# Recognition of a Vibrio DUF3316 protein by an antibody Fv

The target is a DUF3316 domain-containing protein from Vibrio.

Target sequence: MNIMKKMILLATALTLSSTVFASVETQIGETSLHTDTFANKQAAYDAGLMKAQELRAMTPTELTHELSVFSQRPVYDSLKISDIEVKVEEFAKESGKVAYRAIVDVDYQYQYRESGNS

Starting Fv: VH: QITLKESGPTLVKPTQTLTLTCTFSGFSIATTGLAISWIRQPPGKALEWLASIYSSDFKNNNPSLKSRLTVTKDTSKNQVVLTMTNMDPVDTATYYCARAEKKKNAGWSFDIWGQGTLVTVSS VL: DIQMTQSPSSLSTSVGDRVTITCRASQDISNKLAWYQQKPGKAPKLLIYAASNLQSGVASRFSGSGSGTDFTFTISSLQPEDVATYFCQQYRVLPLTFGQGTKLEIK

Predicted complex (target, then binder):
């Protein structure tokens, strides 16, 4: 399945590159991800830092699944993380019980082709 | 108080390499969500972004000048350094360093600027 | 590259007048637009970020609006110290680009 998807995407890219002049732009993006909730603050920090490490280890294709890319024609393998910040949010549940979650703020950049609809 | 100050030569001959240092105080570039950028303004003309370096050490160069620009940082000295090769009289401008602080849902505007330094490229 | 076009290029008006400056981006930049004030011989000063957010320490007579490609900067009542060049800047797409500026003078 992955091999056929890559072959189809490659054939489409080769066809477009042979027939169309496409402008490539670099867009700055941002996304906030959050962890599950925890009973203590340190557990939330640990989960957030784990998520940050996971994002740093991902391929550009994997990152596209995790981060917001709104272009129909992204440049394959162009997504790069520029900054990550982990914060912990304290909140009260309906029961009045305090809980925590980490917020993982990701700044990234990706390239896309403007004329993909022609 | 947060300040940035540009330092380096004010006169450079054509083909020489320009090295400018941005020294800042009141914050550390090791703090996440910060970036330092270089921007220039030729006399009477619009500002032109040159390069950025993030707290993460991620870097961007203006594509029109990419091969000429190098940006580095020294966190322990609170300094960011711009190197620009093969200077030409058209590169005569006031050079600024500026800080961007990320704001949630608002991105990376330049909230603090240095005073600028005029660099003249002439024989 | 995203071209930022300001209008007007210069403006001369009276103290107390309402000032309006427009900025148009050649592509959608969402709300990723800043407005700067630059006085002669001085560094730019950030006034407005994300199209409409007033920077801390900036007078409330300054405001901004717009999204996408069309943006407006307003001074509700011009003060003598507002004599400067004003310019917009987009920060959604690299390279970061600036408008050519609007020179504001008092009659």
């Amino acid at each position: 399945m992955n091999i056929m998807k890559k072959m189809i995407l490659l054939a489409t890219a080769l066809t477009l590159s042979s027939t169309v002049f496409a402008s490539v732009e670099t867009q700055i993006g941002e996304t906030s991800l959050h962890t599950d909730t925890f009973a203590n603050k340190q557990a939330a920090y640990d989960a957030g830092l784990m998520k940050a490490q996971e994002l740093r280890a991902m391929t550009p294709t994997e990152l596209t699944h995790e981060l917001s890319v709104f272009s129909q024609r992204p440049v394959y393998d162009s997504l790069k993380i520029s900054d990550i910040e982990v914060k912990v949010e304290e909140f009260a549940k309906e029961s009045g019980k305090v809980a925590y979650r980490a917020i993982v703020d990701v700044d990234y950049q990706y390239q896309y082709r403007e004329s993909g609809n022609s | 108080q947060i300040t940035l100050k540009e330092s380096g030569p004010t006169l450079v001959k054509p083909t020489q390499t320009l090295t400018l240092t941005c020294t800042f105080s009141g914050f550390s570039i090791a703090t996440t969500g910060l970036a330092i950028s270089w921007i220039r303004q030729p006399p009477g003309k619009a500002l032109e972004w040159l390069a950025s370096i993030y707290s993460s050490d991620f870097k961007n160069n203006n594509p029109s000048l990419k091969s000429r620009l190098t940006v580095t940082k020294d966190t322990s000295k609170n300094q960011v350094v711009l190197t620009m090769t093969n200077m030409d009289p058209v590169d005569t401008a006031t050079y600024y360093c500026a800080r961007a602080e990320k704001k949630k849902n608002a991105g990376w505007s330049f909230d603090i600027w240095g005073q600028g330094t005029l660099v003249t490229v002439s024989s | 590259d995203i071209q930022m076009t300001q209008s007007p290029s210069s403006l001369s008006t009276s103290v107390g007048d309402r000032v309006t400056i427009t900025c148009r981006a050649s592509q959608d930049i969402s709300n990723k637009l800043a407005w700067y004030q630059q006085k002669p011989g001085k560094a730019p000063k950030l006034l407005i970020y994300a199209a409409s957010n007033l920077q801390s320490g900036v007078a409330s007579r300054f405001s901004g609006s717009g999204s996408g490609t069309d943006f407006t900067f307003t001074i509700s009542s011009l003060q003598p110290e507002d004599v400067a060049t004003y310019f917009c800047q987009q920060y959604r797409v690299l390279p970061l680009t600036f408008g050519q500026g609007t020179k504001l003078e008092i009659k």

Binder residues carry H: or L: for the heavy or light chain and are numbered sequentially, without an antibody numbering scheme; target residues have no prefix. All structures and binding effects here are computed, not measured.

The starting design sits mainly on the target's strands. The heavy chain meets Lys80 through Asp83, along with Glu30, Glu85, Asp107 and Gln109. In CDR-L3, L:Arg92 and L:Leu94 form backbone-to-backbone hydrogen bonds with Ile28 and Thr26, respectively.

## Asparagine in place of H:Thr32

If we introduce asparagine in place of H:Thr32, predicted binding holds steady. In CDR-H1, threonine hydrogen-bonds to Glu85 and rests against it, whereas asparagine only grazes Asp83 through Glu85. H:Trp108 also loses its hydrogen bond to Asp107, so neither bond seems essential. Threonine stays.

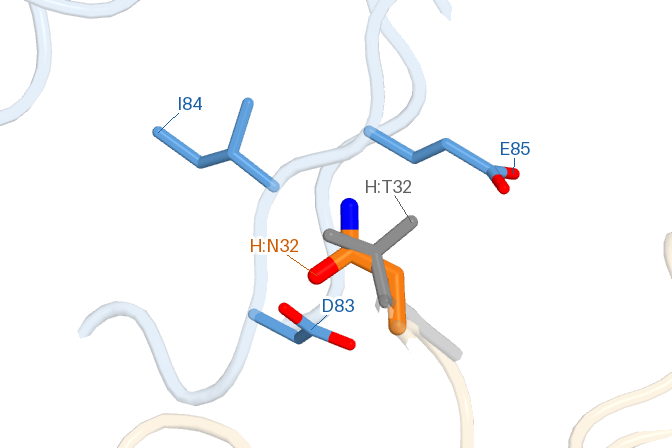
Asparagine in place of H:Thr32 near Asp83 and Glu85, with the old side chain gray, the new one orange and target residues blue. In every panel, a dashed line is a polar contact in that particular model; the text counts only contacts that most of the models share.

## Threonine in place of L:Val93, asparagine in place of L:Leu94

With threonine in place of L:Val93 and asparagine in place of L:Leu94, the mutant is predicted to bind more weakly than the best design so far. Threonine loosens valine's contact with Glu25, while asparagine keeps leucine's backbone bond and packing partners. A polar amide may suit nonpolar Ile28 poorly, but either change could be responsible. Neither is kept.

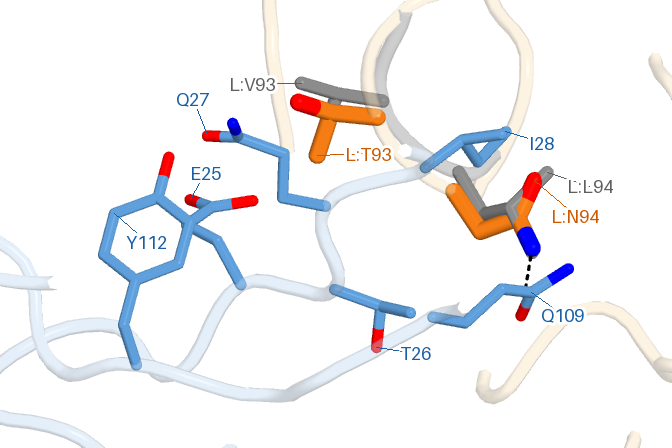
Threonine in place of L:Val93 and asparagine in place of L:Leu94, beside Glu25 through Ile28.

## Asparagine in place of H:Gly33, glycine in place of L:Arg92

The mutant with asparagine in place of H:Gly33 and glycine in place of L:Arg92 is expected to lose much of its affinity. The original residues bond through their backbones to Asp83 and Ile28, respectively, and the arginine lies against Gln27. The mutant cannot be placed reliably on the target, so crowding in CDR-H1 or a slackened CDR-L3 remains conjecture. Both changes are dropped.

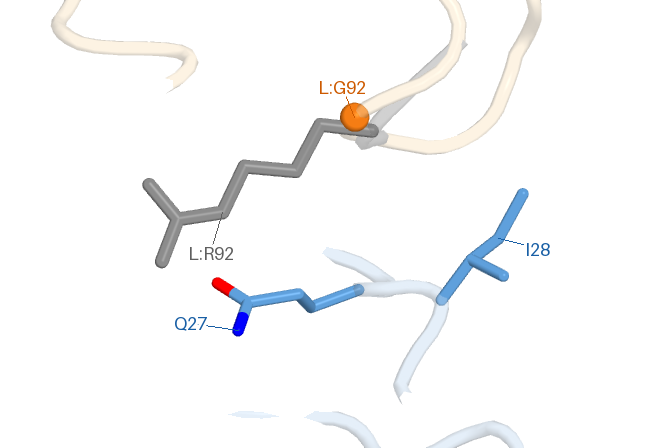
Glycine in place of L:Arg92, overlaid on the earlier pose beside Gln27 and Ile28.

## Asparagine in place of H:Ser55

Should asparagine be adopted in place of H:Ser55, the target is predicted to be held about equally tightly. Either residue only brushes Asp83 from CDR-H2. Elsewhere, H:Lys102 gains packing with Glu30 and H:Trp108 loses its bond to Asp107. Serine remains.

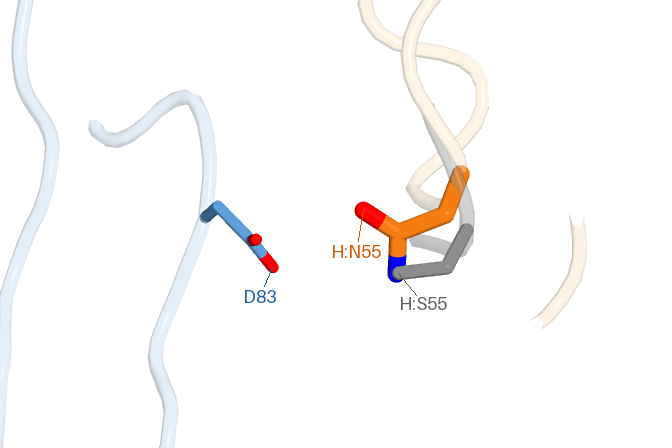
Asparagine in place of H:Ser55, near Asp83.

## Arginine in place of H:Lys104

Applied to this binder, arginine in place of H:Lys104 is predicted to benefit binding. The CDR-H3 lysine has no lasting contact, while arginine lightly reaches Glu30, Ser32, Ile103 and Asp105. Its broad, positive guanidinium group may suit these acidic surroundings, although no salt bridge appears. The change is carried forward.

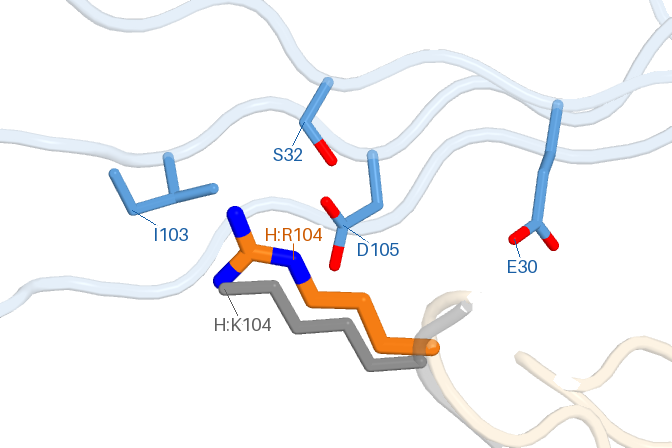
Arginine in place of H:Lys104 near Glu30 and Asp105, with the earlier binder overlaid on the mutant's pose.

## Glycine in place of H:Asn105

If we put glycine in place of H:Asn105, we see essentially unchanged computed binding. Both residues bond to Glu30 through the backbone, which plausibly makes the side chain dispensable. Asparagine is retained.

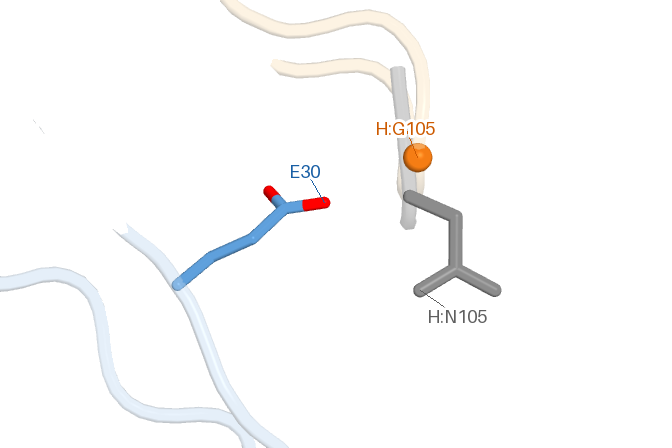
Glycine in place of H:Asn105, beside Glu30.

## Isoleucine in place of H:Ser56, lysine in place of L:Arg92

Modelled with isoleucine in place of H:Ser56 and lysine in place of L:Arg92, the Fv binds far more weakly than the best design so far. Lysine preserves arginine's contacts with Gln27 and Ile28. Isoleucine presses against Ser82 but lacks the hydroxyl that bonds to its backbone. That loss is the likelier cause, though the pairing prevents a firm assignment. Neither change survives.

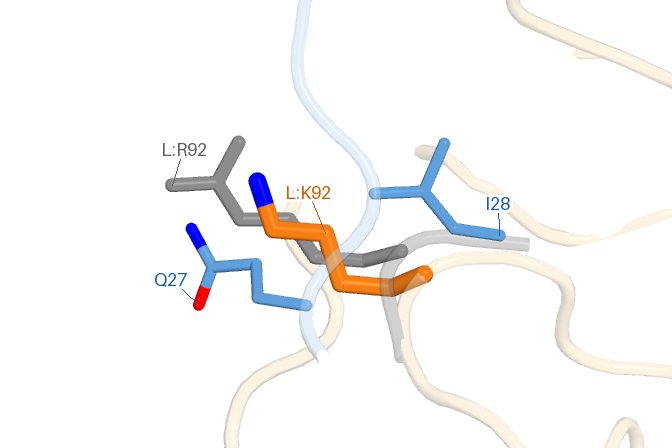
Lysine in place of L:Arg92, beside Gln27 and Ile28.

## Serine in place of H:Asn105

The mutant with serine in place of H:Asn105 is expected to keep roughly the same affinity. As with glycine, the backbone bond to Glu30 persists, again suggesting that the side chain contributes little. Asparagine stays.

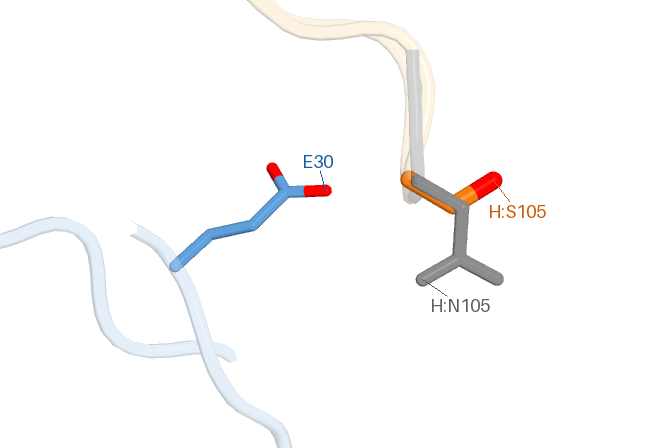
Serine in place of H:Asn105, beside Glu30.

## Serine in place of H:Gly33, lysine in place of H:Ala35

Should we adopt serine in place of H:Gly33 and lysine in place of H:Ala35, the target is predicted to be held more tightly. Serine bonds to Asp83 through its side chain, where glycine uses its backbone. Lysine, like alanine, makes no stable contact, though its charge may complement the acidic surface.

Elsewhere, L:Lys32 gains a salt bridge to Glu30, while the bonds from H:Thr32 to Glu85 and H:Asn105 to Glu30 disappear. Credit cannot be divided between the changes, and both are carried forward.

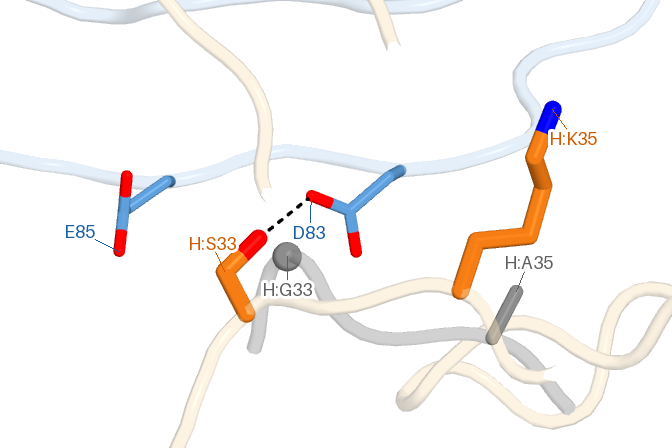
Serine in place of H:Gly33 and lysine in place of H:Ala35, with Asp83 and Glu85.

## Serine in place of H:Phe58

Serine in place of H:Phe58 is predicted to be detrimental to binding. The CDR-H2 ring spans Lys80, Ile81, Ser82 and Gln109, whereas serine reaches only Ser82. H:Tyr54 also loses its bond to Gln109, suggesting that the ring both covers the surface and supports a neighbor. Phenylalanine is retained.

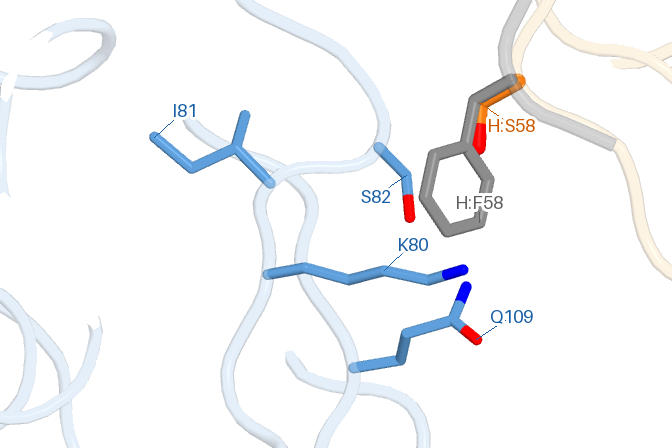
Serine in place of H:Phe58, with Lys80, Ile81, Ser82 and Gln109.

## Phenylalanine in place of L:Val93

If we introduce phenylalanine in place of L:Val93, modelled binding stays about level. Valine now only skims the target, while the ring settles against Gln27 and Tyr112. H:Gly107 gains a backbone bond to Glu30, but L:Gln27 loses its bond to Glu114, so gains and losses may cancel. Valine remains.

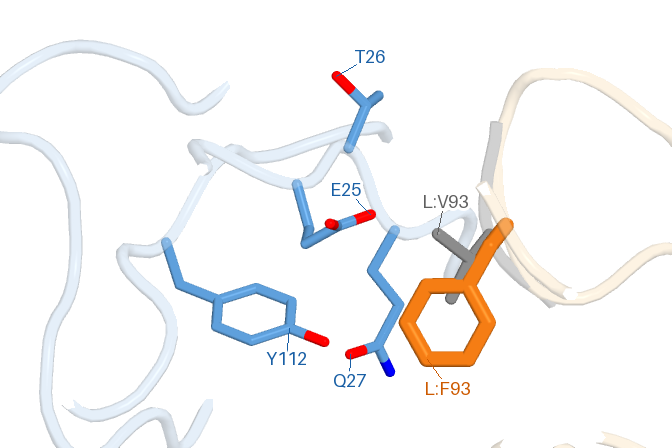
Phenylalanine in place of L:Val93, near Gln27 and Tyr112.

## Asparagine in place of H:Lys102

With asparagine in place of H:Lys102, the mutant is predicted to bind more strongly than the best design so far. Lysine's packing and salt bridge with Asp107 give way to a hydrogen bond with Glu85. H:Ser33 switches its bond from Asp83 to Glu85, H:Trp108 leaves Asp107, and H:Tyr54 gains packing against Asp83 and Asp107. The shorter, neutral amide may permit a fit that outweighs the lost ion pair. The change is carried forward.

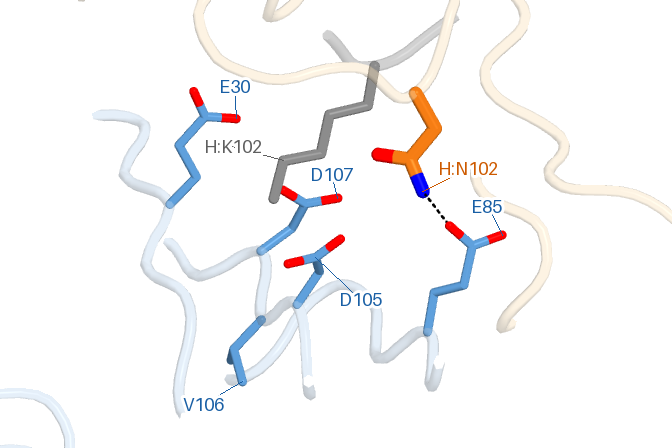
Asparagine in place of H:Lys102, near Glu85 and Asp107.

## Histidine in place of H:Tyr54, tyrosine in place of L:Gln27

The mutant with histidine in place of H:Tyr54 and tyrosine in place of L:Gln27 is expected to lose affinity. Histidine still meets Ser82 but gives up the packing against Asp83 and Asp107 and the bond to Gln109. The CDR-L1 position remains marginal, near Tyr112. H:Ser33 moves its bond back to Asp83, and H:Lys35 gains a salt bridge to Asp107. The smaller ring is a plausible cause, though it is not tested alone. Both changes are dropped.

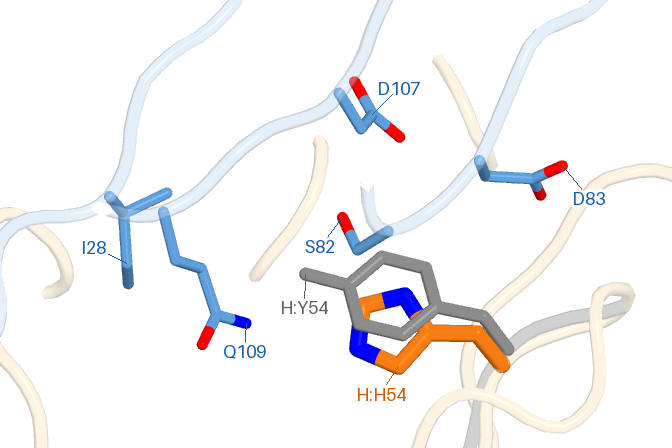
Histidine in place of H:Tyr54, with Ser82, Asp83, Asp107 and Gln109.

## Valine in place of H:Trp108

Should valine be adopted in place of H:Trp108, the predicted hold on the target weakens. Both residues lie against Ile28, so the direct contacts do not explain the difference. Valine may bury less nonpolar surface; H:Ser33 also trades its bond with Glu85 for one with Asp83. Tryptophan stays.

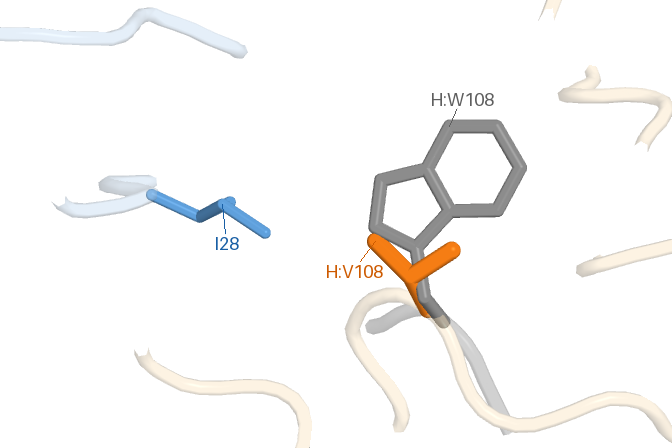
Valine in place of H:Trp108, beside Ile28.

## Tryptophan in place of H:Tyr54, arginine in place of H:Ser56

Applied together, tryptophan in place of H:Tyr54 and arginine in place of H:Ser56 are predicted to be highly detrimental to binding. Tryptophan keeps tyrosine's packing but not its bond to Gln109. Arginine forfeits serine's bond to the Ser82 backbone and brings positive charge near the target's own Arg56. H:Ser33 also loses its bond to Glu85. Repulsion and missing hydrogen bonds may both contribute, and neither change is kept.

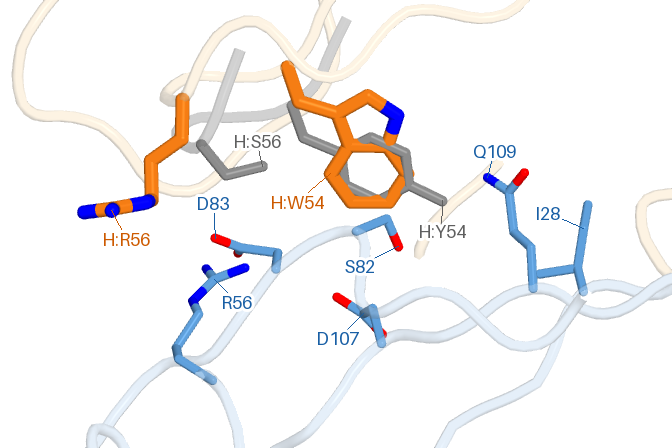
Tryptophan in place of H:Tyr54 and arginine in place of H:Ser56, with target Arg56, Ser82 and Gln109.

## The resulting design and what the target favors

The best design overall carries H:Ser33, H:Lys35, H:Asn102 and H:Arg104. Its interface is modelled with confidence, and its predicted binding is far better than that of the starting Fv.

Final Fv: VH: QITLKESGPTLVKPTQTLTLTCTFSGFSIATTSLKISWIRQPPGKALEWLASIYSSDFKNNNPSLKSRLTVTKDTSKNQVVLTMTNMDPVDTATYYCARAENKRNAGWSFDIWGQGTLVTVSS VL: DIQMTQSPSSLSTSVGDRVTITCRASQDISNKLAWYQQKPGKAPKLLIYAASNLQSGVASRFSGSGSGTDFTFTISSLQPEDVATYFCQQYRVLPLTFGQGTKLEIK

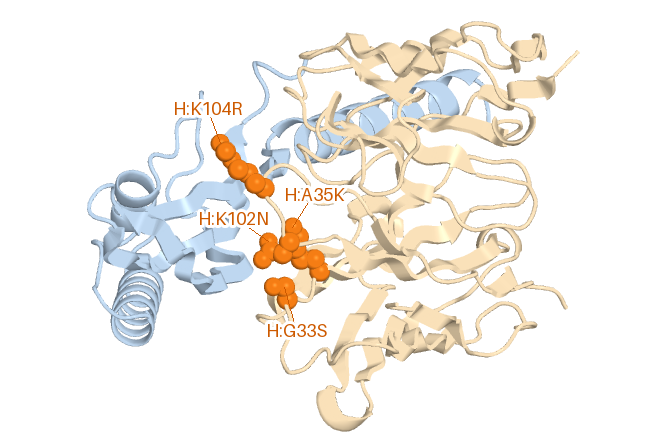
The whole final complex, with the target pale blue, the binder pale orange and side chains that differ from the start as orange spheres.

The predictions favor aromatic cover around Ser82 and Gln109, supplied by H:Phe58 and by H:Tyr54, whose hydroxyl adds a hydrogen bond. They favor compact polar side chains nearby: H:Ser56 for the Ser82 backbone, H:Asn60 for Gln109, and H:Ser33 and H:Asn102 for Glu85. Ile28 appears to prefer bulky nonpolar partners, H:Trp108 and L:Leu94, while L:Arg92 and L:Leu94 pair their backbones with its strand.

Predicted binding benefits from arginine at H:104, near Glu30 and Asp105, yet prefers a neutral amide at H:102, so an acidic surface does not call for positive charge everywhere. H:32, H:55 and H:105 tolerate the small replacements tried. The predictions argue against shrinking the interface aromatics and, less certainly because the changes are paired, against glycine at L:92, a polar residue at L:94, and bulk or positive charge at H:56.